# Side-chain requirements of an antibody Fv against a DsrE family protein

A binder at this site has to cover nonpolar surface while accommodating the charged and hydrogen-bonding groups beside it. The target, a DsrE family protein from Candidatus Lambdaproteobacteria, presents leucine, alanine and glycine on a helical face that also carries histidine, glutamate and arginine, with a tryptophan in the adjoining loop.

Target sequence: MKLGILVVNGDQKNHLEGLARAALERGWSVKVFLNDDGVRLLEDPLLPELAQAGAGISFCETSARSLKIALEKVPRSLKRGTQLQHAMLHQFSDQIVVL

Starting Fv sequence: VH: QVQLVQSGAEVKKPGSSVKVSCKASGYTYSFPFYHWVRQAPGQGLEWIGYIFLALGITEYNQKFKDKATITADESTNTAYMELSSLRSEDTAVYYCARQEYFRDYWGQGTLVTVSS VL: DIQMTQSPSTLSASVGDRVTITCSASSSTNFLHWYQQKPGKAPKLLIYTVTKLQSGVPARFSGSGSGTEFTLTISSLQPDDFATYYCHQSQNTPDTFGQGTKVEVK

Backbone model:
Amino acid sequence: MKLGILVVNGDQKNHLEGLARAALERGWSVKVFLNDDGVRLLEDPLLPELAQAGAGISFCETSARSLKIALEKVPRSLKRGTQLQHAMLHQFSDQIVVL
Amino acid sequence: QVQLVQSGAEVKKPGSSVKVSCKASGYTYSFPFYHWVRQAPGQGLEWIGYIFLALGITEYNQKFKDKATITADESTNTAYMELSSLRSEDTAVYYCARQEYFRDYWGQGTLVTVSS
Amino acid sequence: DIQMTQSPSTLSASVGDRVTITCSASSSTNFLHWYQQKPGKAPKLLIYTVTKLQSGVPARFSGSGSGTEFTLTISSLQPDDFATYYCHQSQNTPDTFGQGTKVEVK
Repeated sequence: MKLGILVVNGDQKNHLEGLARAALERGWSVKVFLNDDGVRLLEDPLLPELAQAGAGISFCETSARSLKIALEKVPRSLKRGTQLQHAMLHQFSDQIVVL
Repeated sequence: QVQLVQSGAEVKKPGSSVKVSCKASGYTYSFPFYHWVRQAPGQGLEWIGYIFLALGITEYNQKFKDKATITADESTNTAYMELSSLRSEDTAVYYCARQEYFRDYWGQGTLVTVSS
Repeated sequence: DIQMTQSPSTLSASVGDRVTITCSASSSTNFLHWYQQKPGKAPKLLIYTVTKLQSGVPARFSGSGSGTEFTLTISSLQPDDFATYYCHQSQNTPDTFGQGTKVEVK
């Protein structure tokens, strides 16, 4: 199973963690894209932990700059992206969840 | 303490169907998988399939794809498995198992006996 | 399907023995688990993801291995450890179990 998780609401940390960890424990391929308000999670240690656990994590650079996220402090394991990475999430995934 | 309670033992005739239930209690907020596993008398464990409750995603062992139908009622946290076109070789104990995070909880098993 | 082959099928041992059970997978997996089952009871998870000890499981149980070869070790067998043990892979559908290893009194 290939699961895509699109995060547009920065208050969805608990749902993101629960879904991603459950899927990874099952051996699913998991990709996460942070967009809009969801990029607020870039400052949360959950994201590099999920990347370490095997999730592919990217975020909208434009959204991050708009919210004044210090991009130099974002761990290297979290990849900068654009609308292309959002489109590639749909192409990757058998199922997509929007948070 | 999480507990899984399965429906009681069933005796069925060949060609009939049976629906086994598995009700969870004592859980906290989580993202469970409900698995079904069978064990014929004196035999090993055989995985049937699962439902991922949060998304309603099911996967089946191909051997059971036309035999078993796995469903769930999210409001009652109850998983179901229906077995159709029962044959004598379907006689087994059927277990449900709830997988959440790093924990694994098993029901007591449901004996389904298929005899004419 | 990933086939799981356990060795030995039956093992006779005494209390205090070091017991080793092996599991060979037909394809590489990182999602290998070990279960204990006693007659008339549901299986009990001992080890998940090759090496991680489940909460409440005694420290005498350990798991090791990688790729296609995995081992469950009981460092000093106790009376409560006489049971059948199964390896289980959950990486690829369908999930598959080994055929089991019965550990019995010598």

All structures and effects described here come from computation, and none from experiment. The prefixes H: and L: mark the binder's heavy and light chains, and unprefixed residues belong to the target. Numbering runs sequentially along each chain and follows no antibody scheme. Each trial mutates the template, the best design so far, and is compared with it.

In the starting model, H:F31, H:F33 and H:F52 lie along the helical face, while H:Y50 and H:I57 meet W28. H:Y101 and H:F102 touch R21 and E25, respectively, and L:D95 forms a salt bridge with R26.

## The helical face and neighbouring strands

Trial 1 makes H:F31Y in CDR-H1, which is predicted to favor complex formation relative to the starting design. The phenylalanine rests against H15, G18 and L19. The tyrosine keeps H15 and L19, leaves G18 and reaches V97 and L99. Among the accompanying changes, the hydrogen bond to H15 passes from H:Y29 to the backbone of H:S30. Retaining the ring while extending its reach may account for the gain, and the variant becomes the template.

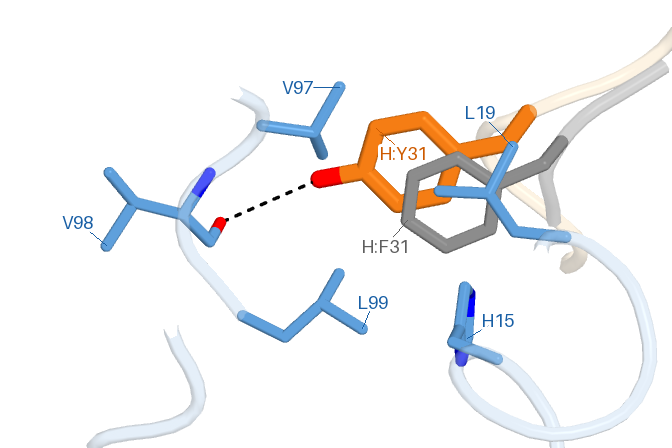
H:F31Y near H15, L19, V97 and L99, with the old binder laid onto the new pose, the old side chain gray, the new one orange and target residues blue. These views use one predicted model apiece and draw its polar contacts as dashes; a bond that most other predictions lack is treated as absent in the text.

For H:L55M in CDR-H2, trial 2, predicted binding is about flat. Leucine and methionine both lie against Q95 on a target strand, so one nonpolar side chain appears to stand in for the other. The template keeps leucine.

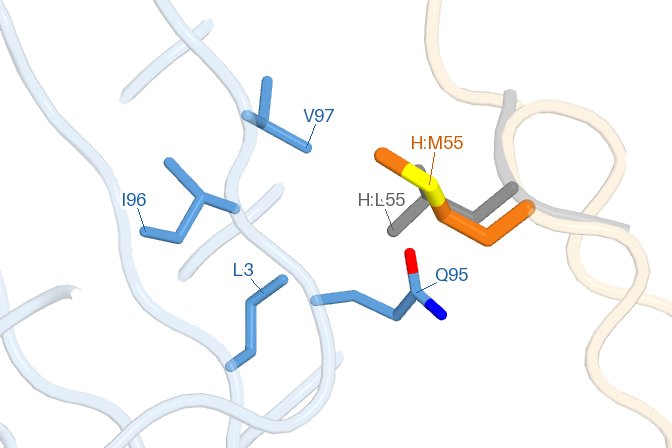
H:L55M beside L3, Q95, I96 and V97.

## The surface from H15 to W28

The computed binding outcome of trial 3, H:Y50D in CDR-H2, is a gain over the template. The tyrosine contacts R26 and W28 and hydrogen-bonds to the latter. Aspartate trades these interactions for a salt bridge with R26, which suggests that this arginine is better served by an opposite charge than by a ring.

The pose also shifts, so the salt bridge may not be the whole explanation. H:H35 settles against R26, and H:Y31 leaves V97 and L99 to touch G18 and take over the hydrogen bond to H15 from H:S30. H:D50 is carried forward.

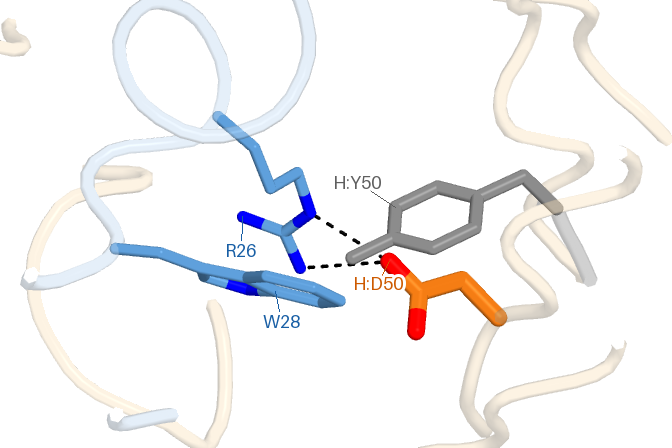
H:Y50D with R26 and W28.

In the CDR-H2 variant H:F52M, trial 4, modelled recognition of the target is far poorer than in the template. The phenylalanine spans L19, A22 and W28. Methionine retains L19 and W28 but misses A22, and nearby H:L55 loses contact with L3 and V97. A flexible chain probably fills this nonpolar patch less well than a flat ring, and the mutation is dropped.

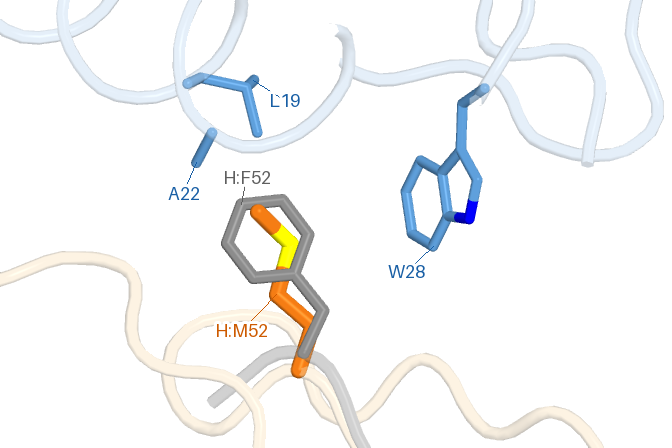
H:F52M with L19, A22 and W28.

Trial 5, H:Y31R, is expected to strongly disfavor complex formation. In the template, the tyrosine covers H15, G18 and L19 and hydrogen-bonds to H15. The arginine variant cannot be placed reliably on the target, so its contacts are unknown. A plausible cost is the exchange of a ring for a charge over largely nonpolar surface. H:Y31 stays.

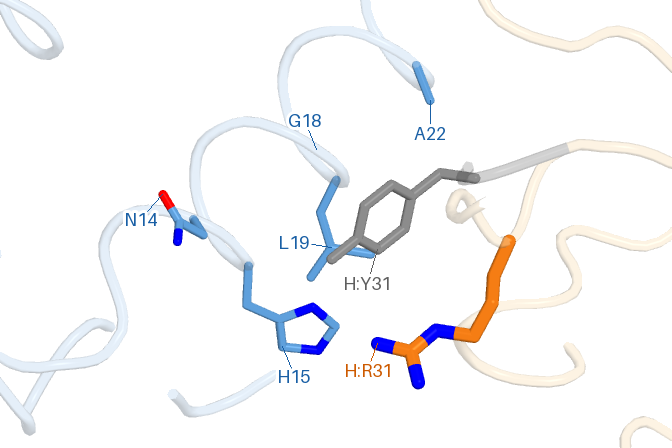
H:Y31R near H15, G18 and L19, with the variant laid onto the template's pose.

With H:F52P in trial 6, predicted binding is sharply down. No dependable model of the complex emerges. Proline is probably too compact to replace the ring across L19, A22 and W28, and its constrained backbone may also distort CDR-H2. The template is unchanged.

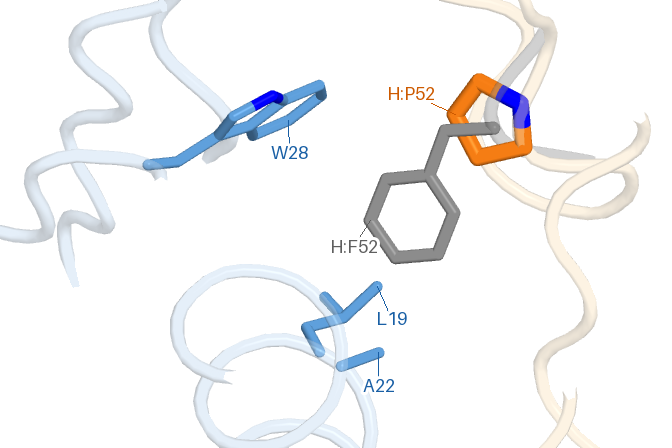
H:F52P near L19, A22 and W28, with the variant superimposed on the template's pose.

For trial 7, H:F52R, the computed binding outcome is a large loss. The variant's placement is again uncertain. Arginine would bring a charge to the nonpolar patch that phenylalanine covers, close to the like-charged R26, and either feature could be costly. It is not retained.

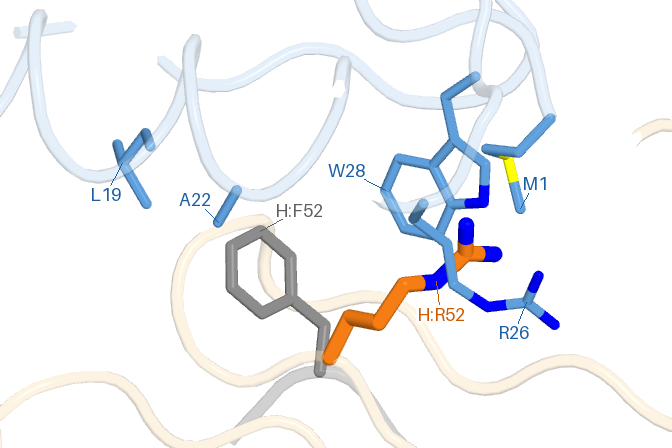
H:F52R near L19, A22, R26 and W28, with the variant overlaid on the template's pose.

In trial 8, the CDR-H2 variant H:E59L is predicted to recognize the target about as well as the template does. Glutamate lies against M1 and W28 and hydrogen-bonds to W28, whereas leucine keeps both packing contacts without the bond. That bond may contribute little, or added nonpolar contact may offset its loss. H:E59 remains.

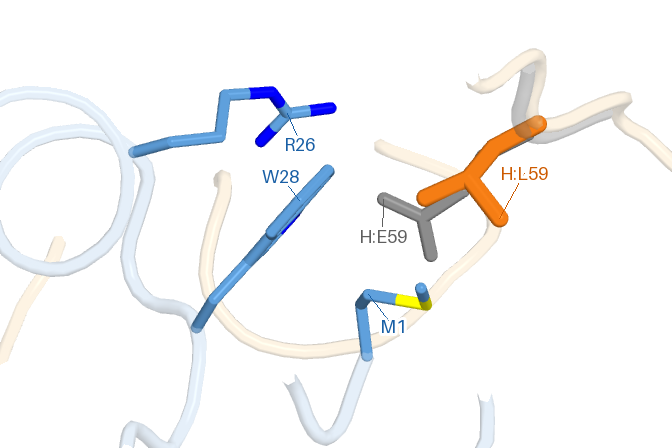
H:E59L beside M1, R26 and W28.

Relative to the template, H:F52I in trial 9 is predicted to disfavor complex formation by a wide margin. The variant yields no trustworthy pose to compare with the phenylalanine's contacts at L19, A22 and W28. As with methionine, hydrophobicity alone appears insufficient, perhaps because a short, branched side chain lacks the ring's reach. Phenylalanine is kept.

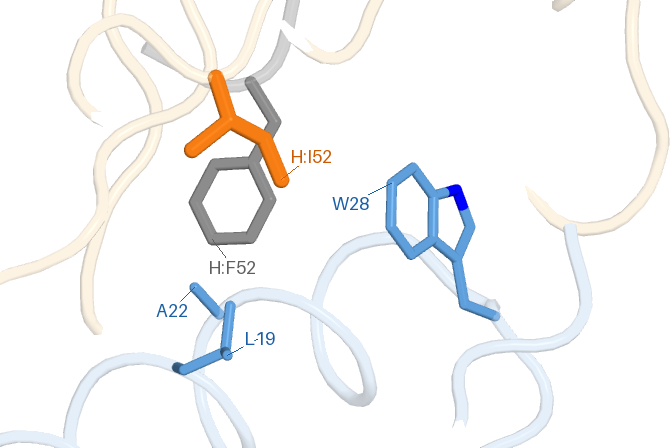
H:F52I with L19, A22 and W28.

The prediction for trial 10, H:F52Y, is that binding falls steeply. The pose shifts, and the tyrosine touches L19 and hydrogen-bonds to its backbone but no longer contacts A22 or W28. The original arrangement seemingly has no room for a hydroxyl, and the new bond does not compensate. The same substitution that helps at H:31 is therefore rejected at H:52.

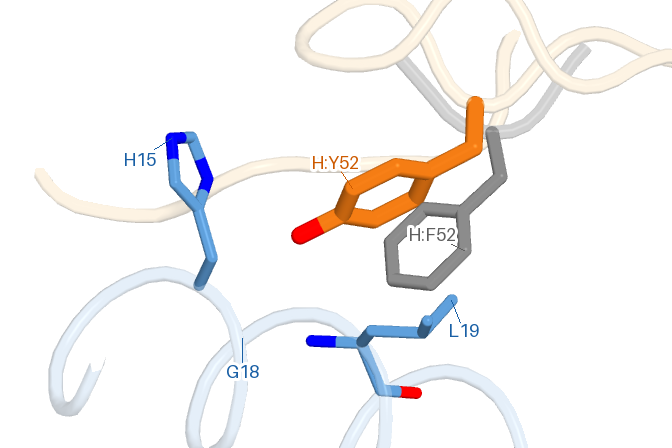
H:F52Y near H15, G18 and L19, with the old binder laid onto the new pose.

The modelled binding outcome for H:A54W in CDR-H2, trial 11, is a large loss. Alanine only grazes L19, and the tryptophan variant has no reliable bound arrangement. The indole may be too bulky for the available space, since a light contact need not mean that a cavity lies beside it. Alanine stays.

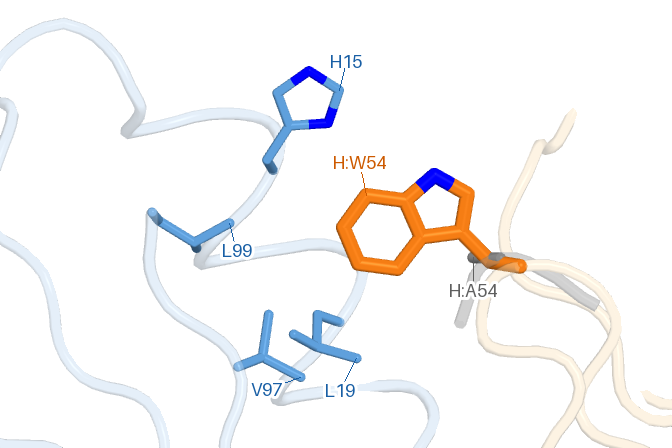
H:A54W with H15, L19, V97 and L99.

## Around E25 and R26

In the CDR-H3 variant H:Q99D, trial 12, predicted recognition is much poorer than in the template. Glutamine makes marginal contact with E25 and R26. Aspartate has no persistent target contact, and H:L55 loses L3. These small changes do not explain so large an effect, although repulsion from E25 or altered support of the loop could contribute. The mutation is discarded.

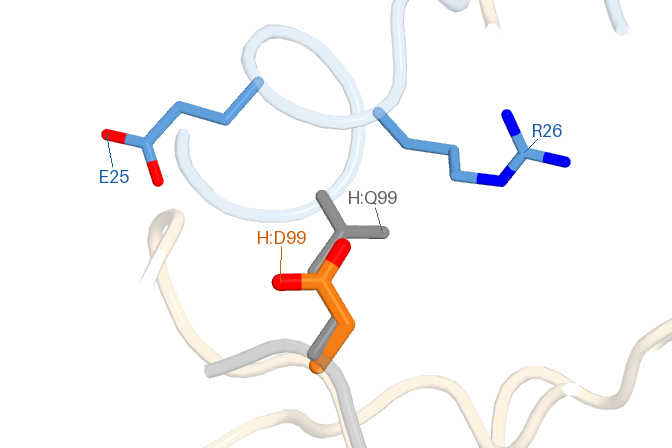
H:Q99D beside E25 and R26.

Trial 13 makes H:F33V in CDR-H1, which is computed to strongly disfavor complex formation. Phenylalanine bridges A22, R26 and W28, where the helix gives way to the loop. The variant's pose is unresolved, but valine is probably too short to span these residues. The template retains H:F33.

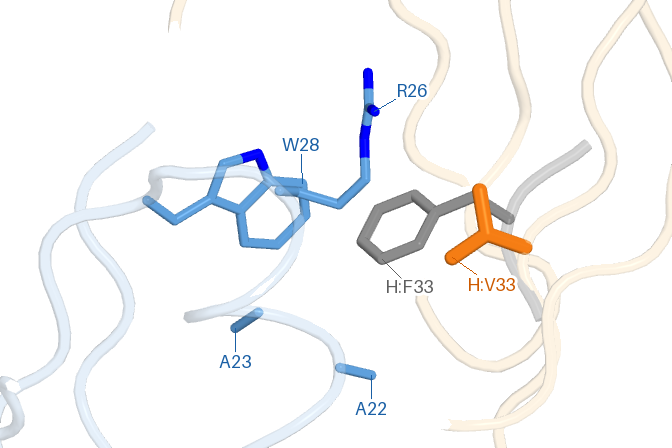
H:F33V with A22, A23, R26 and W28.

For H:Y101R in CDR-H3, trial 14, predicted binding is up. The tyrosine leans against E25, whereas the arginine residue hydrogen-bonds to E25 through its own backbone. Opposite charges might attract here, but the model shows no salt bridge, so the gain may instead reflect a better-placed main chain. This variant becomes the template.

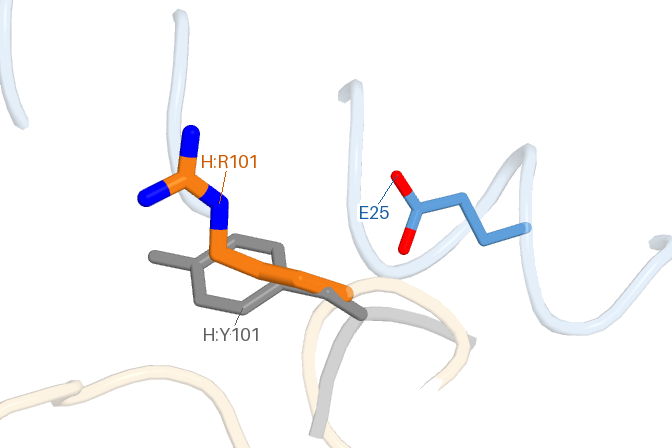
H:Y101R beside E25.

Against that template, the expected binding outcome of trial 15, H:R101Q, is essentially no change. Glutamine preserves the backbone hydrogen bond to E25. That a neutral residue does about as well supports the inference that the main-chain contact, or removal of the tyrosine, matters more than positive charge. H:R101 is kept.

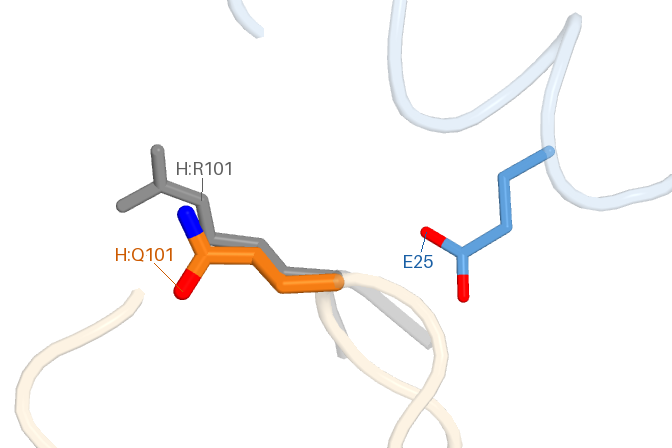
H:R101Q beside E25.

## The whole interface

The best design carries H:F31Y, H:Y50D and H:Y101R. It is predicted to bind far better than the starting Fv, and its interface is modelled with confidence.

Final Fv sequence: VH: QVQLVQSGAEVKKPGSSVKVSCKASGYTYSYPFYHWVRQAPGQGLEWIGDIFLALGITEYNQKFKDKATITADESTNTAYMELSSLRSEDTAVYYCARQERFRDYWGQGTLVTVSS VL: DIQMTQSPSTLSASVGDRVTITCSASSSTNFLHWYQQKPGKAPKLLIYTVTKLQSGVPARFSGSGSGTEFTLTISSLQPDDFATYYCHQSQNTPDTFGQGTKVEVK

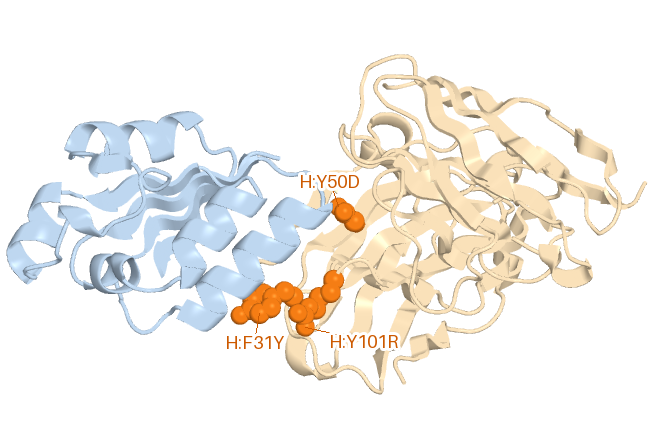
The final complex, with the target pale blue, the binder pale orange and the side chains introduced by H:F31Y, H:Y50D and H:Y101R as orange spheres.

The predictions favor a set of aromatic side chains along the helical face. Phenylalanine at H:52 covers L19, A22 and W28, and every replacement tried there fares far worse. Phenylalanine at H:33 spans A22, R26 and W28, and tyrosine at H:31 combines packing with a hydrogen bond to H15.

Beside these rings, the models favor acidic partners for R26, supplied by H:D50 and L:D95, and a backbone hydrogen bond to E25 from H:101, where arginine or glutamine serves. H:H35 and the backbone of L:S90 also engage R26, although their contributions, like that of L:D95, are untested. H:55 tolerates leucine or methionine, and H:59 glutamate or leucine.

The predictions argue against placing arginine over the nonpolar face at H:31 or H:52, replacing the rings at H:33 or H:52 with aliphatic side chains, and adding even a hydroxyl at H:52. They also disfavor tryptophan at H:54 and aspartate at H:99, despite how little the original residues touch the target.